The starting design is a 91-residue helical minibinder against bacterial elongation factor Ts.

Target: MSLALVKELREKTGAGLLDCQKALGEASGDVDKALRLLRERGLAKAAKKATRTASDGAIGAYIHPGGKIGVLIEVNCETDFVAKTAEFQQLVKDLAMQVAAAAPRYVSREDVPAGELEAEREIYRAQARQSGKPEKIIERIVEGQVERFYKDVCLLEQPFVKQSDRTVAEIVNEAIVRFGVNVAVRRFARFQLGESLERRSDNKEISAGGALGA

Starting binder: SALRLIRRLRSYLKARSDEFDELQSYLIIVIFTRLLAARAESSGSKAEKKKENKKAYDEMWEKNFGGELPESSKERVYKFIASLLEEDDND

Predicted structure:
Amino acid sequence: MSLALVKELREKTGAGLLDCQKALGEASGDVDKALRLLRERGLAKAAKKATRTASDGAIGAYIHPGGKIGVLIEVNCETDFVAKTAEFQQLVKDLAMQVAAAAPRYVSREDVPAGELEAEREIYRAQARQSGKPEKIIERIVEGQVERFYKDVCLLEQPFVKQSDRTVAEIVNEAIVRFGVNVAVRRFARFQLGESLERRSDNKEISAGGALGA
Amino acid sequence: SALRLIRRLRSYLKARSDEFDELQSYLIIVIFTRLLAARAESSGSKAEKKKENKKAYDEMWEKNFGGELPESSKERVYKFIASLLEEDDND
């Protein structure tokens, strides 16, 4: 069994060394066949495990030097044992950095409030109508812009900043395969210095309420 | 392709790790990715597209960095990003 081919399979799929050795053996040394087997098994494993309860994990934190951007993220897995591994802790760190850099607002597209989605659609529709195109064409333009909106604001759909040919969802799926347990991003918070000042100045009663405490 | 251009930007930033830390480098990559996406939607002339790209770049840079990084860094990064956008236009 070629160690070089096994390492290649591991790098391309994230599968464990033993699984890569088995797949290569089953494929009779055919790397392309072994890769297909590992991807099929990985996808099936990830899908099965995604329904499992994952109440363990870690809270990740990132405070950028200078203190202007801060992130907290909860990444769950099935066991404390996995949570304590260096590989899981690195995943949590990478996801915190992703949130810091790409500023998602939601974990998945299902988390986007229907009211916000509709508001975005109306903006896109109004913009597209300025083109004078038929309504059918406008509808396709709006659908495309909605897809870009999801890929921008939903963490799982963002390009992974460390490896832009992969989405964050793909990184999480690879982690599920690697660890053999469900892994999920539960929630996160991103703070950027000064962002809340505009919201607070828009709410003058809160600022004046302390003075009006009678 | 967009991926090839992003790899070149990543290499540029890695060579300047004493100027940009890890998060700063990722923020610049996100700026570039958004410029690429916006360019695909633009319908103006080349000159109008360049002006829109510069405006969007300046706005995103200010939002992400404010005065945290020198103006010379902002100018050098834009020059490199602009050259990548020009290469993509010529494909």
């Amino acid at each position: 069994m070629s160690l070089a081919l096994v390492k290649e399979l591991r790098e391309k799929t994230g599968a464990g060394l033993l699984d890569c050795q088995k797949a290569l053996g089953e494929a009779s040394g055919d790397v392309d066949k072994a890769l297909r087997l590992l991807r099929e098994r990985g996808l099936a494993k990830a899908a099965k495990k995604a329904t499992r309860t994952a109440s363990d994990g870690a809270i990740g934190a990132y405070i950028h030097p200078g203190g202007k951007i801060g992130v907290l993220i909860e990444v769950n897995c099935e066991t404390d044992f996995v949570a304590k591994t260096a590989e899981f802790q690195q995943l949590v760190k990478d996801l915190a950095m992703q949130v810091a850099a790409a500023a998602p607002r939601y974990v998945s597209r299902e988390d986007v409030p229907a009211g916000e989605l509709e508001a975005e659609r109306e903006i896109y529709r109004a913009q597209a109508r300025q083109s004078g195109k038929p309504e059918k064409i406008i509808e396709r333009i709006v659908e495309g812009q909605v897809e870009r909106f999801y890929k921008d604001v939903c963490l799982l759909e963002q390009p992974f900043v460390k490896q832009s040919d992969r989405t964050v969802a793909e990184i999480v799926n690879e982690a599920i395969v690697r660890f053999g347990v469900n892994v999920a991003v539960r929630r996160f918070a991103r703070f950027q210095l000064g962002e809340s000042l505009e919201r607070r100045s828009d709410n003058k009663e809160i600022s004046a309420g302390g003075a009006l405490g009678a | 392709s967009a991926l090839r251009l992003i790899r070149r930007l990543r290499s540029y930033l890695k060579a300047r790790s004493d100027e940009f830390d890890e998060l700063q480098s990722y923020l610049i990559i996100v700026i570039f990715t958004r410029l690429l996406a916006a360019r695909a939607e633009s319908s103006g002339s080349k000159a109008e597209k360049k002006k829109e790209n510069k405006k969007a770049y300046d706005e995103m840079w200010e939002k992400n960095f404010g005065g945290e990084l020198p103006e010379s860094s902002k100018e050098r990064v834009y020059k490199f990003i602009a050259s990548l956008l020009e290469e993509d236009d010529n494909d």

Binder helix 2 forms the center of the interface. Its L23, Y26, L27 and V30 cover a largely nonpolar patch around target M97, A100, A101 and A102, while its R34 and E41 form salt bridges with target D152 and R148. Helix 1 lies against the target loop spanning V161 to D165, and helix 3 reaches target Q192. All structures and binding effects here come from a computational model, not from measurements. Each round mutates the best design so far, called the parent.

## Round 1

Problem: Binder Y26 rests against target M97, V161 and K162, and L27 against A101, while E22 and Q24 graze target M97 and H64. What does E22M+Q24N+Y26S+L27V do?

Solution: The variant ranks far worse. S26 retains only target V161, while the other three keep similar contacts. Losing the aromatic ring may be costly, though its effect is not isolated.

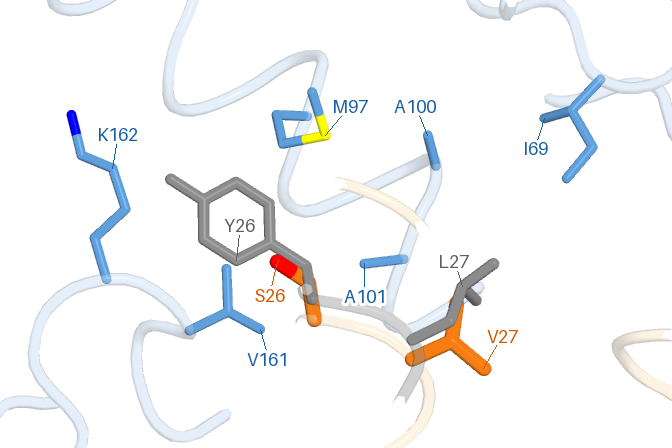
Y26S and L27V near target M97, A101 and V161, with old side chains gray, new ones orange and target residues blue. Only one of the repeated predictions is pictured each time, with dashes for its possible hydrogen bonds; the description keeps to bonds found in a majority of the models.

## Round 2

Problem: Binder K63 hydrogen-bonds through its backbone to target Q192. How does K63R, which keeps the charge, fare?

Solution: It scores far below the parent, and the model cannot place the binder reliably. A backbone contact does not explain this sensitivity to the side chain.

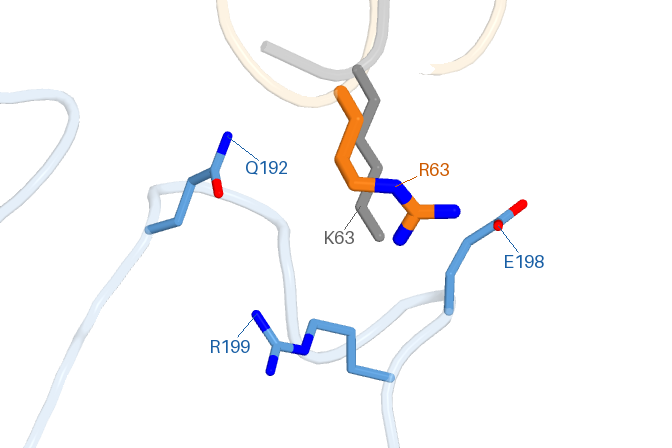
K63R with target Q192, E198 and R199.

## Round 3

Problem: Binder L27 sits against target A101. What happens with L27W?

Solution: The variant is predicted to bind much more weakly. Its pose is uncertain, but the bulky indole probably lacks room against this target helix.

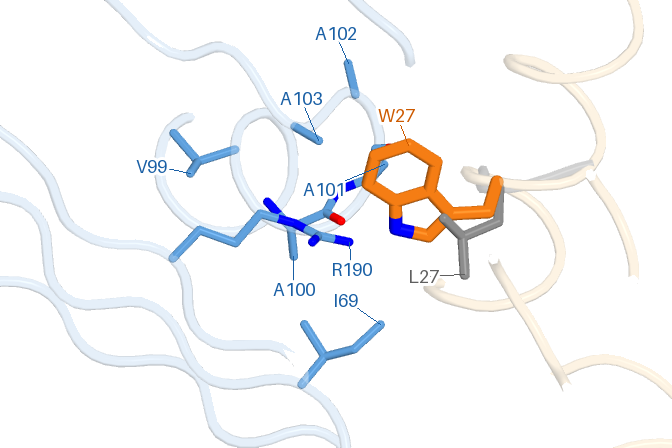
L27W laid onto the parent's pose, near target I69, A100, A101 and R190.

## Round 4

Problem: Binder I6 touches target S164, and R10 hydrogen-bonds to S164 and the V161 backbone. Binder D21 hydrogen-bonds to target H64, which E68 brushes. What follows from I6F+R10T+D21Q+E68Q?

Solution: The modelled interface deteriorates sharply, leaving no dependable pose. Threonine is probably too short to replace arginine's hydrogen bonds, although any of the four mutations could contribute.

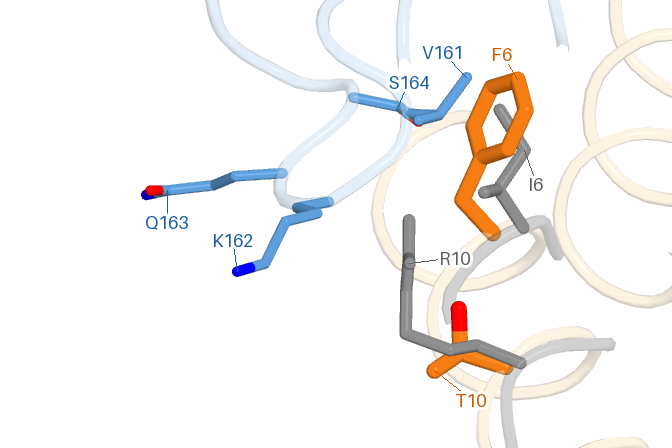
R10T and I6F beside target V161 to S164.

## Round 5

Problem: Binder L23 nestles among target H64, M97, A100 and A101. What is the effect of L23F?

Solution: It is expected to hurt badly, and no clear binding mode emerges. Both side chains are hydrophobic, so the trouble is likely the ring's size or shape.

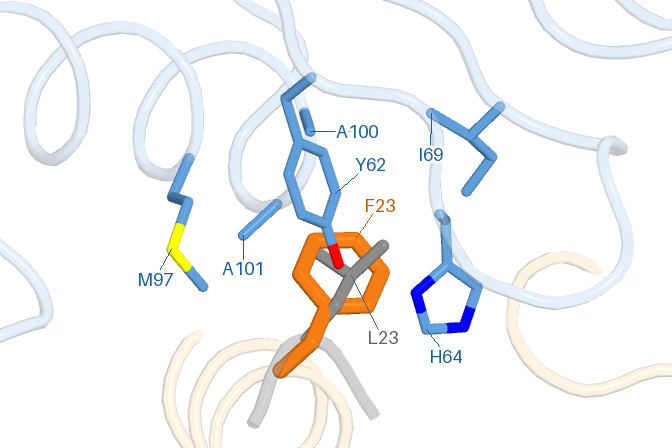
L23F among target H64, M97, A100 and A101.

## Round 6

Problem: Binder Y26 and L27 cover the nonpolar patch, E41 pairs with target R148, and E68 skims target H64. Where does Y26E+L27T+E41L+E68D rank?

Solution: Far below the parent, with its placement unresolved. Putting a charge on the patch and removing a salt bridge are plausible costs, but no mutation can be judged separately.

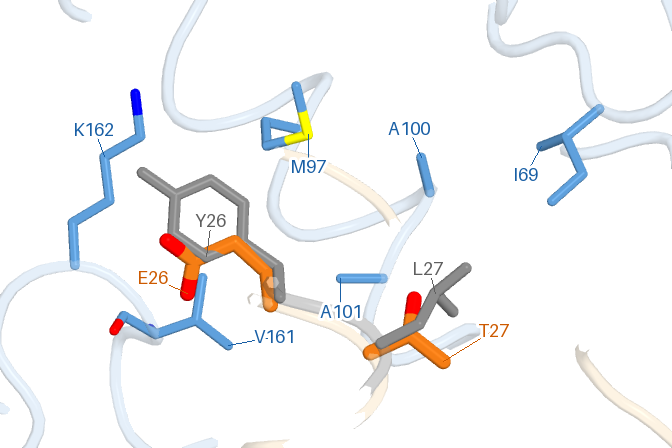
Y26E and L27T near target M97, A101, V161 and K162.

## Round 7

Problem: Binder Y26 contacts target M97, V161 and K162, and E41 contacts R148. Binder A47 and R76 have no lasting target partners. What about Y26A+E41L+A47E+R76E?

Solution: Predicted binding is much weaker. A26 reaches only target V161, and L41 hardly meets target R148. Lost packing and the lost salt bridge probably contribute.

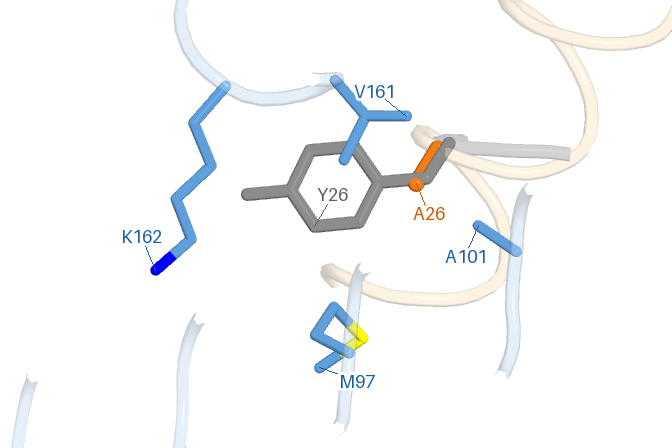
Y26A with target M97, A101, V161 and K162.

## Round 8

Problem: Binder L23 and L27 share target A101, while E41 and K63 engage target R148 and Q192. How does L23V+L27I+E41F+K63S compare?

Solution: It ranks much worse and cannot be positioned with confidence. Valine may underfill the space around position 23, and phenylalanine cannot form a salt bridge.

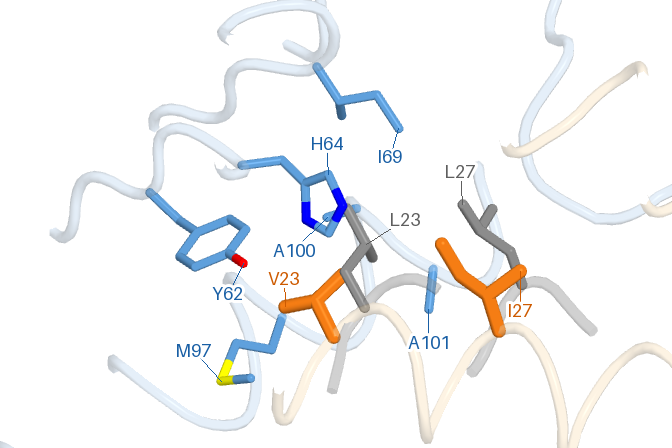
L23V and L27I near target H64, M97, A100 and A101.

## Round 9

Problem: Binder R34 bonds to target D152 and the A102 backbone. Binder I6, D21 and K63 meet target S164, H64 and Q192, respectively. What does I6L+D21H+R34A+K63L do?

Solution: The modelled interface deteriorates greatly, and the pose is unreliable. Alanine can make neither of arginine's polar contacts, one possible cause among several.

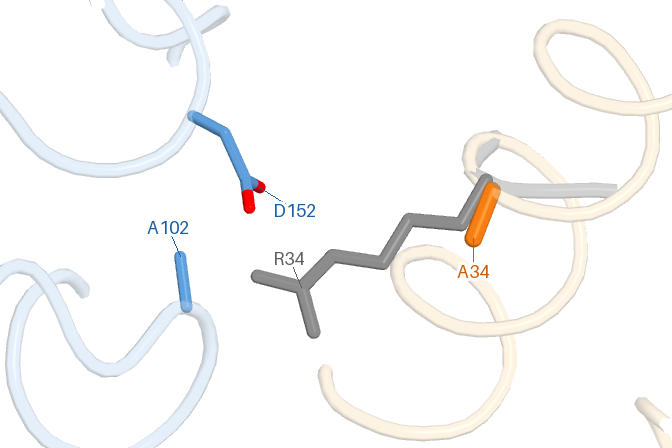
R34A laid onto the parent's pose, with target A102 and D152.

## Round 10

Problem: Binder E41 and K63 contact target R148 and Q192, whereas S11 and Y12 lack steady target contacts. What comes of S11R+Y12F+E41K+K63E?

Solution: This set scores far below the parent, without a trustworthy pose. Binder K41 might repel target R148, though the other mutations cloud that reading.

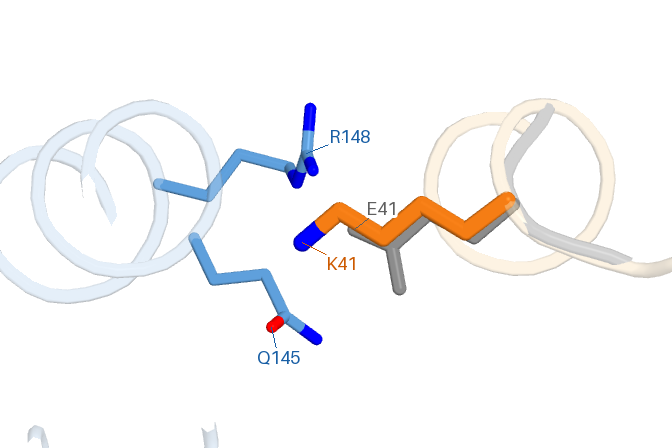
E41K superimposed on the parent's pose, beside target Q145 and R148.

## Round 11

Problem: Binder L23 and L27 lie on the nonpolar patch, R34 pairs with target D152, and N64 grazes target Q192. How does L23K+L27M+R34A+N64Y fare?

Solution: Much weaker binding is predicted, and the arrangement is uncertain. Burying a lysine while removing a salt bridge could account for it.

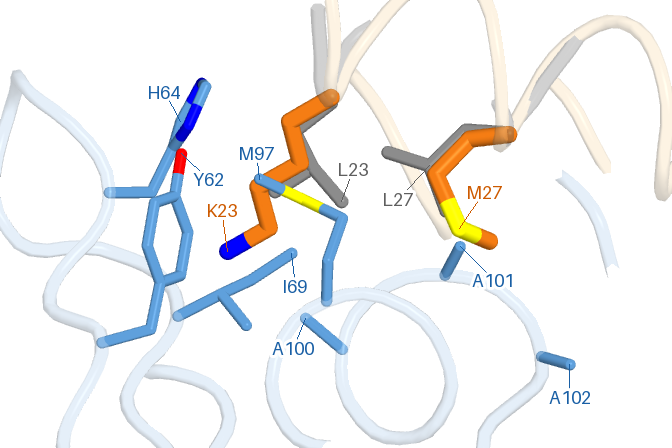
L23K and L27M laid onto the parent's pose, near target H64, M97, A100 and A101.

## Round 12

Problem: Binder I6 leans on target S164. What changes with I6Q?

Solution: The ranking is about the same, and the parent stays. Q6 hydrogen-bonds to target S164, and elsewhere binder A37 settles against target R148. A polar contact seems able to stand in for packing beside this serine.

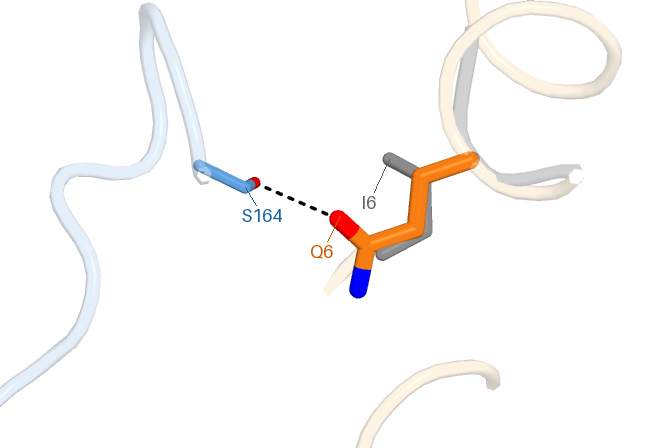
I6Q beside target S164.

## Round 13

Problem: Binder I6, R10 and Y26 all touch the target loop around V161 and S164, and Q24 brushes target H64. Where does I6L+R10T+Q24A+Y26V land?

Solution: It ranks far worse, with no settled pose. Shortening both R10 and Y26 plausibly removes much of the hold on that loop.

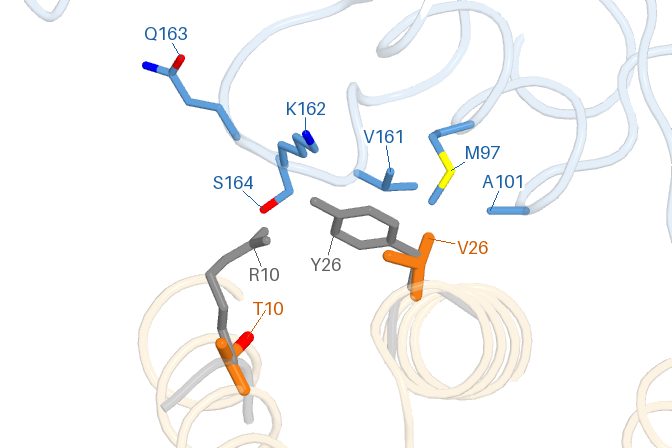
Y26V and R10T near target M97 and V161 to S164.

## Round 14

Problem: Binder L3 touches target S164 and D165, D21 bonds to H64, Y26 covers M97, V161 and K162, and E41 pairs with R148. What does L3Y+D21Y+Y26W+E41W bring?

Solution: It scores roughly level with the parent and is not kept. Y3 retains the same partners, Y21 lies against target H64 and P65, W26 adds target Q98 and A101, and W41 spans target I141, Q145 and R148. Binder I29 also meets target V161. Broader packing may offset the lost polar bonds.

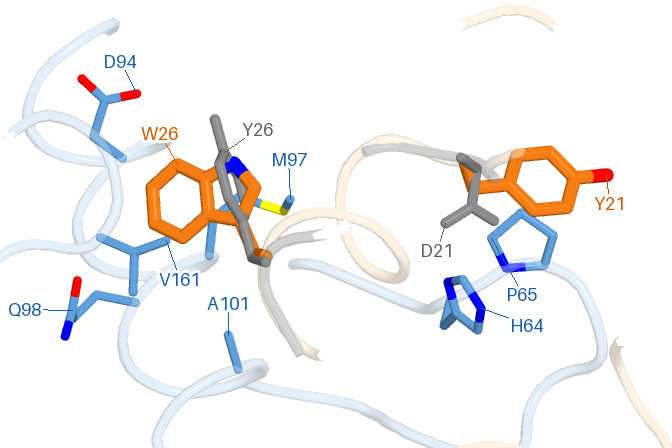
Y26W and D21Y with target H64, P65, M97, Q98, A101 and V161.

## Round 15

Problem: Binder L27 rests on target A101. What does L27T do alone?

Solution: The variant is predicted to bind more tightly and becomes the parent. T27 only grazes A101, while binder R34 gains a hydrogen bond to the target D152 backbone. A smaller residue may let helix 2 seat better, consistent with the tryptophan result. If so, companion mutations outweigh any such benefit in rounds 1 and 6.

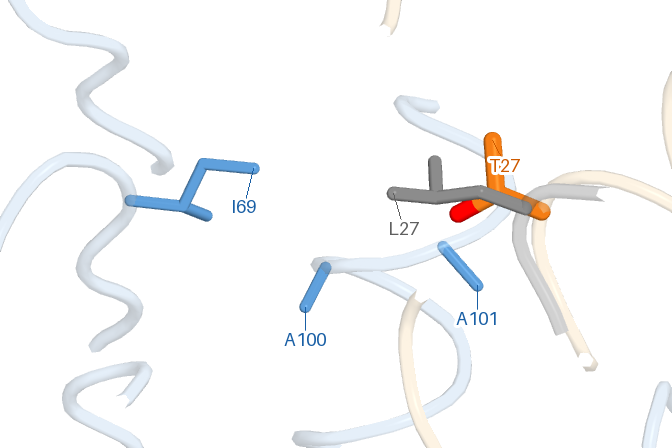
L27T near target I69, A100 and A101.

## Round 16

Problem: In the parent carrying T27, binder K63 and E68 lightly touch target Q192 and H64, while R7 and E59 have no steady target partners. How does R7E+E59R+K63R+E68D compare?

Solution: The modelled interface improves, and all four mutations carry forward. Binder D68 packs and forms a salt bridge with target K68, the R63 backbone hydrogen-bonds to target Q192, E7 brushes target S164, and R59 remains unengaged. The salt bridge is a plausible but unisolated cause. K63R alone scores far worse in round 2, so its effect apparently depends on context.

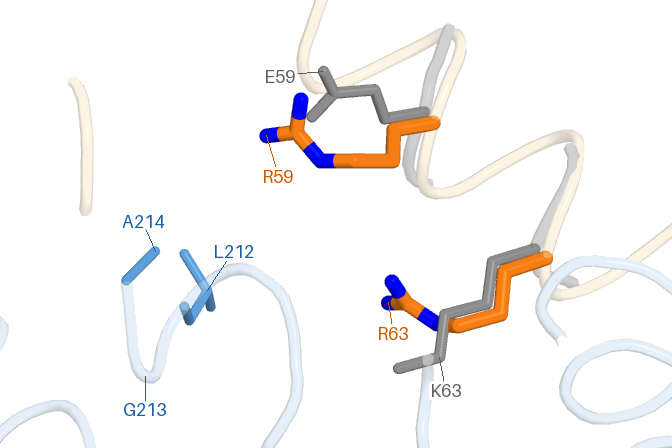
K63R and E59R with target L212, G213 and A214.

## Round 17

Problem: Binder D21 hydrogen-bonds to target H64. Binder E7 skims target S164, A38 skims R148, and N64 skims R190 and Q192. What follows from E7Q+D21L+A38L+N64A?

Solution: The variant ranks worse, so the parent stands. L21 lies against target H64 and P65, Q7 and L38 make no lasting contact, and A64 grazes only target Q192. Losing the hydrogen bond may contribute, though round 14 tolerates that loss alongside different mutations.

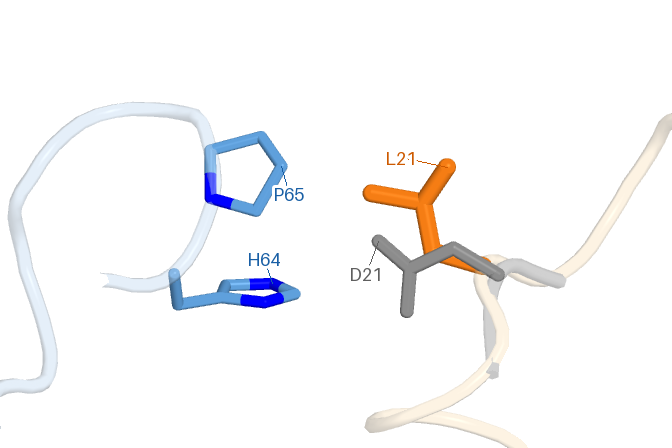
D21L beside target H64 and P65.

## What the target wants

The best design carries R7E+L27T+E59R+K63R+E68D. It ranks far better than the start, and its interface is predicted with confidence.

Final binder: SALRLIERLRSYLKARSDEFDELQSYTIIVIFTRLLAARAESSGSKAEKKKENKKAYDRMWERNFGGDLPESSKERVYKFIASLLEEDDND

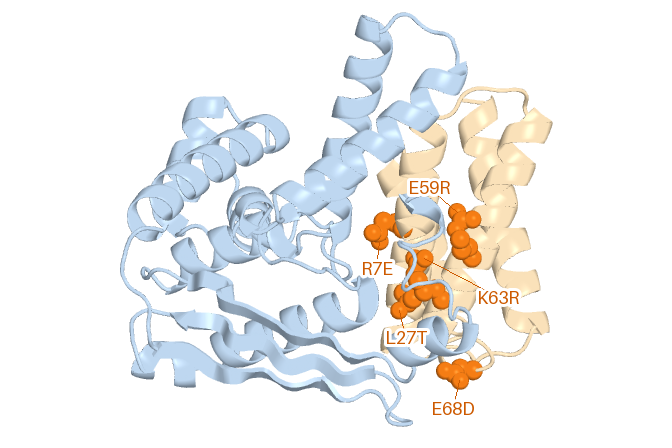
The final complex, with the target pale blue, the binder pale orange and side chains that differ from the start as orange spheres.

The predictions favor a closely fitted helix over target M97 and A100 to A102. That means leucine rather than phenylalanine at binder position 23, an aromatic at 26, valine at 30 and a small threonine at 27, the only mutation that ranks better on its own.

Around this core, they favor matched polar partners: binder R10 with target V161 and S164, binder D21 with target H64, and binder R34, E41 and D68 with target D152, R148 and K68, respectively. The edges allow some freedom, since position 6 accepts isoleucine or glutamine, and aromatics at 3, 21 and 41 are tolerated together with W26.

The predictions disfavor bulky rings at 23 and 27. Less certainly, because the evidence comes from combined mutations, they also disfavor shrinking R10, Y26 or R34, placing charge on the nonpolar patch, and facing target R148 with a positive residue.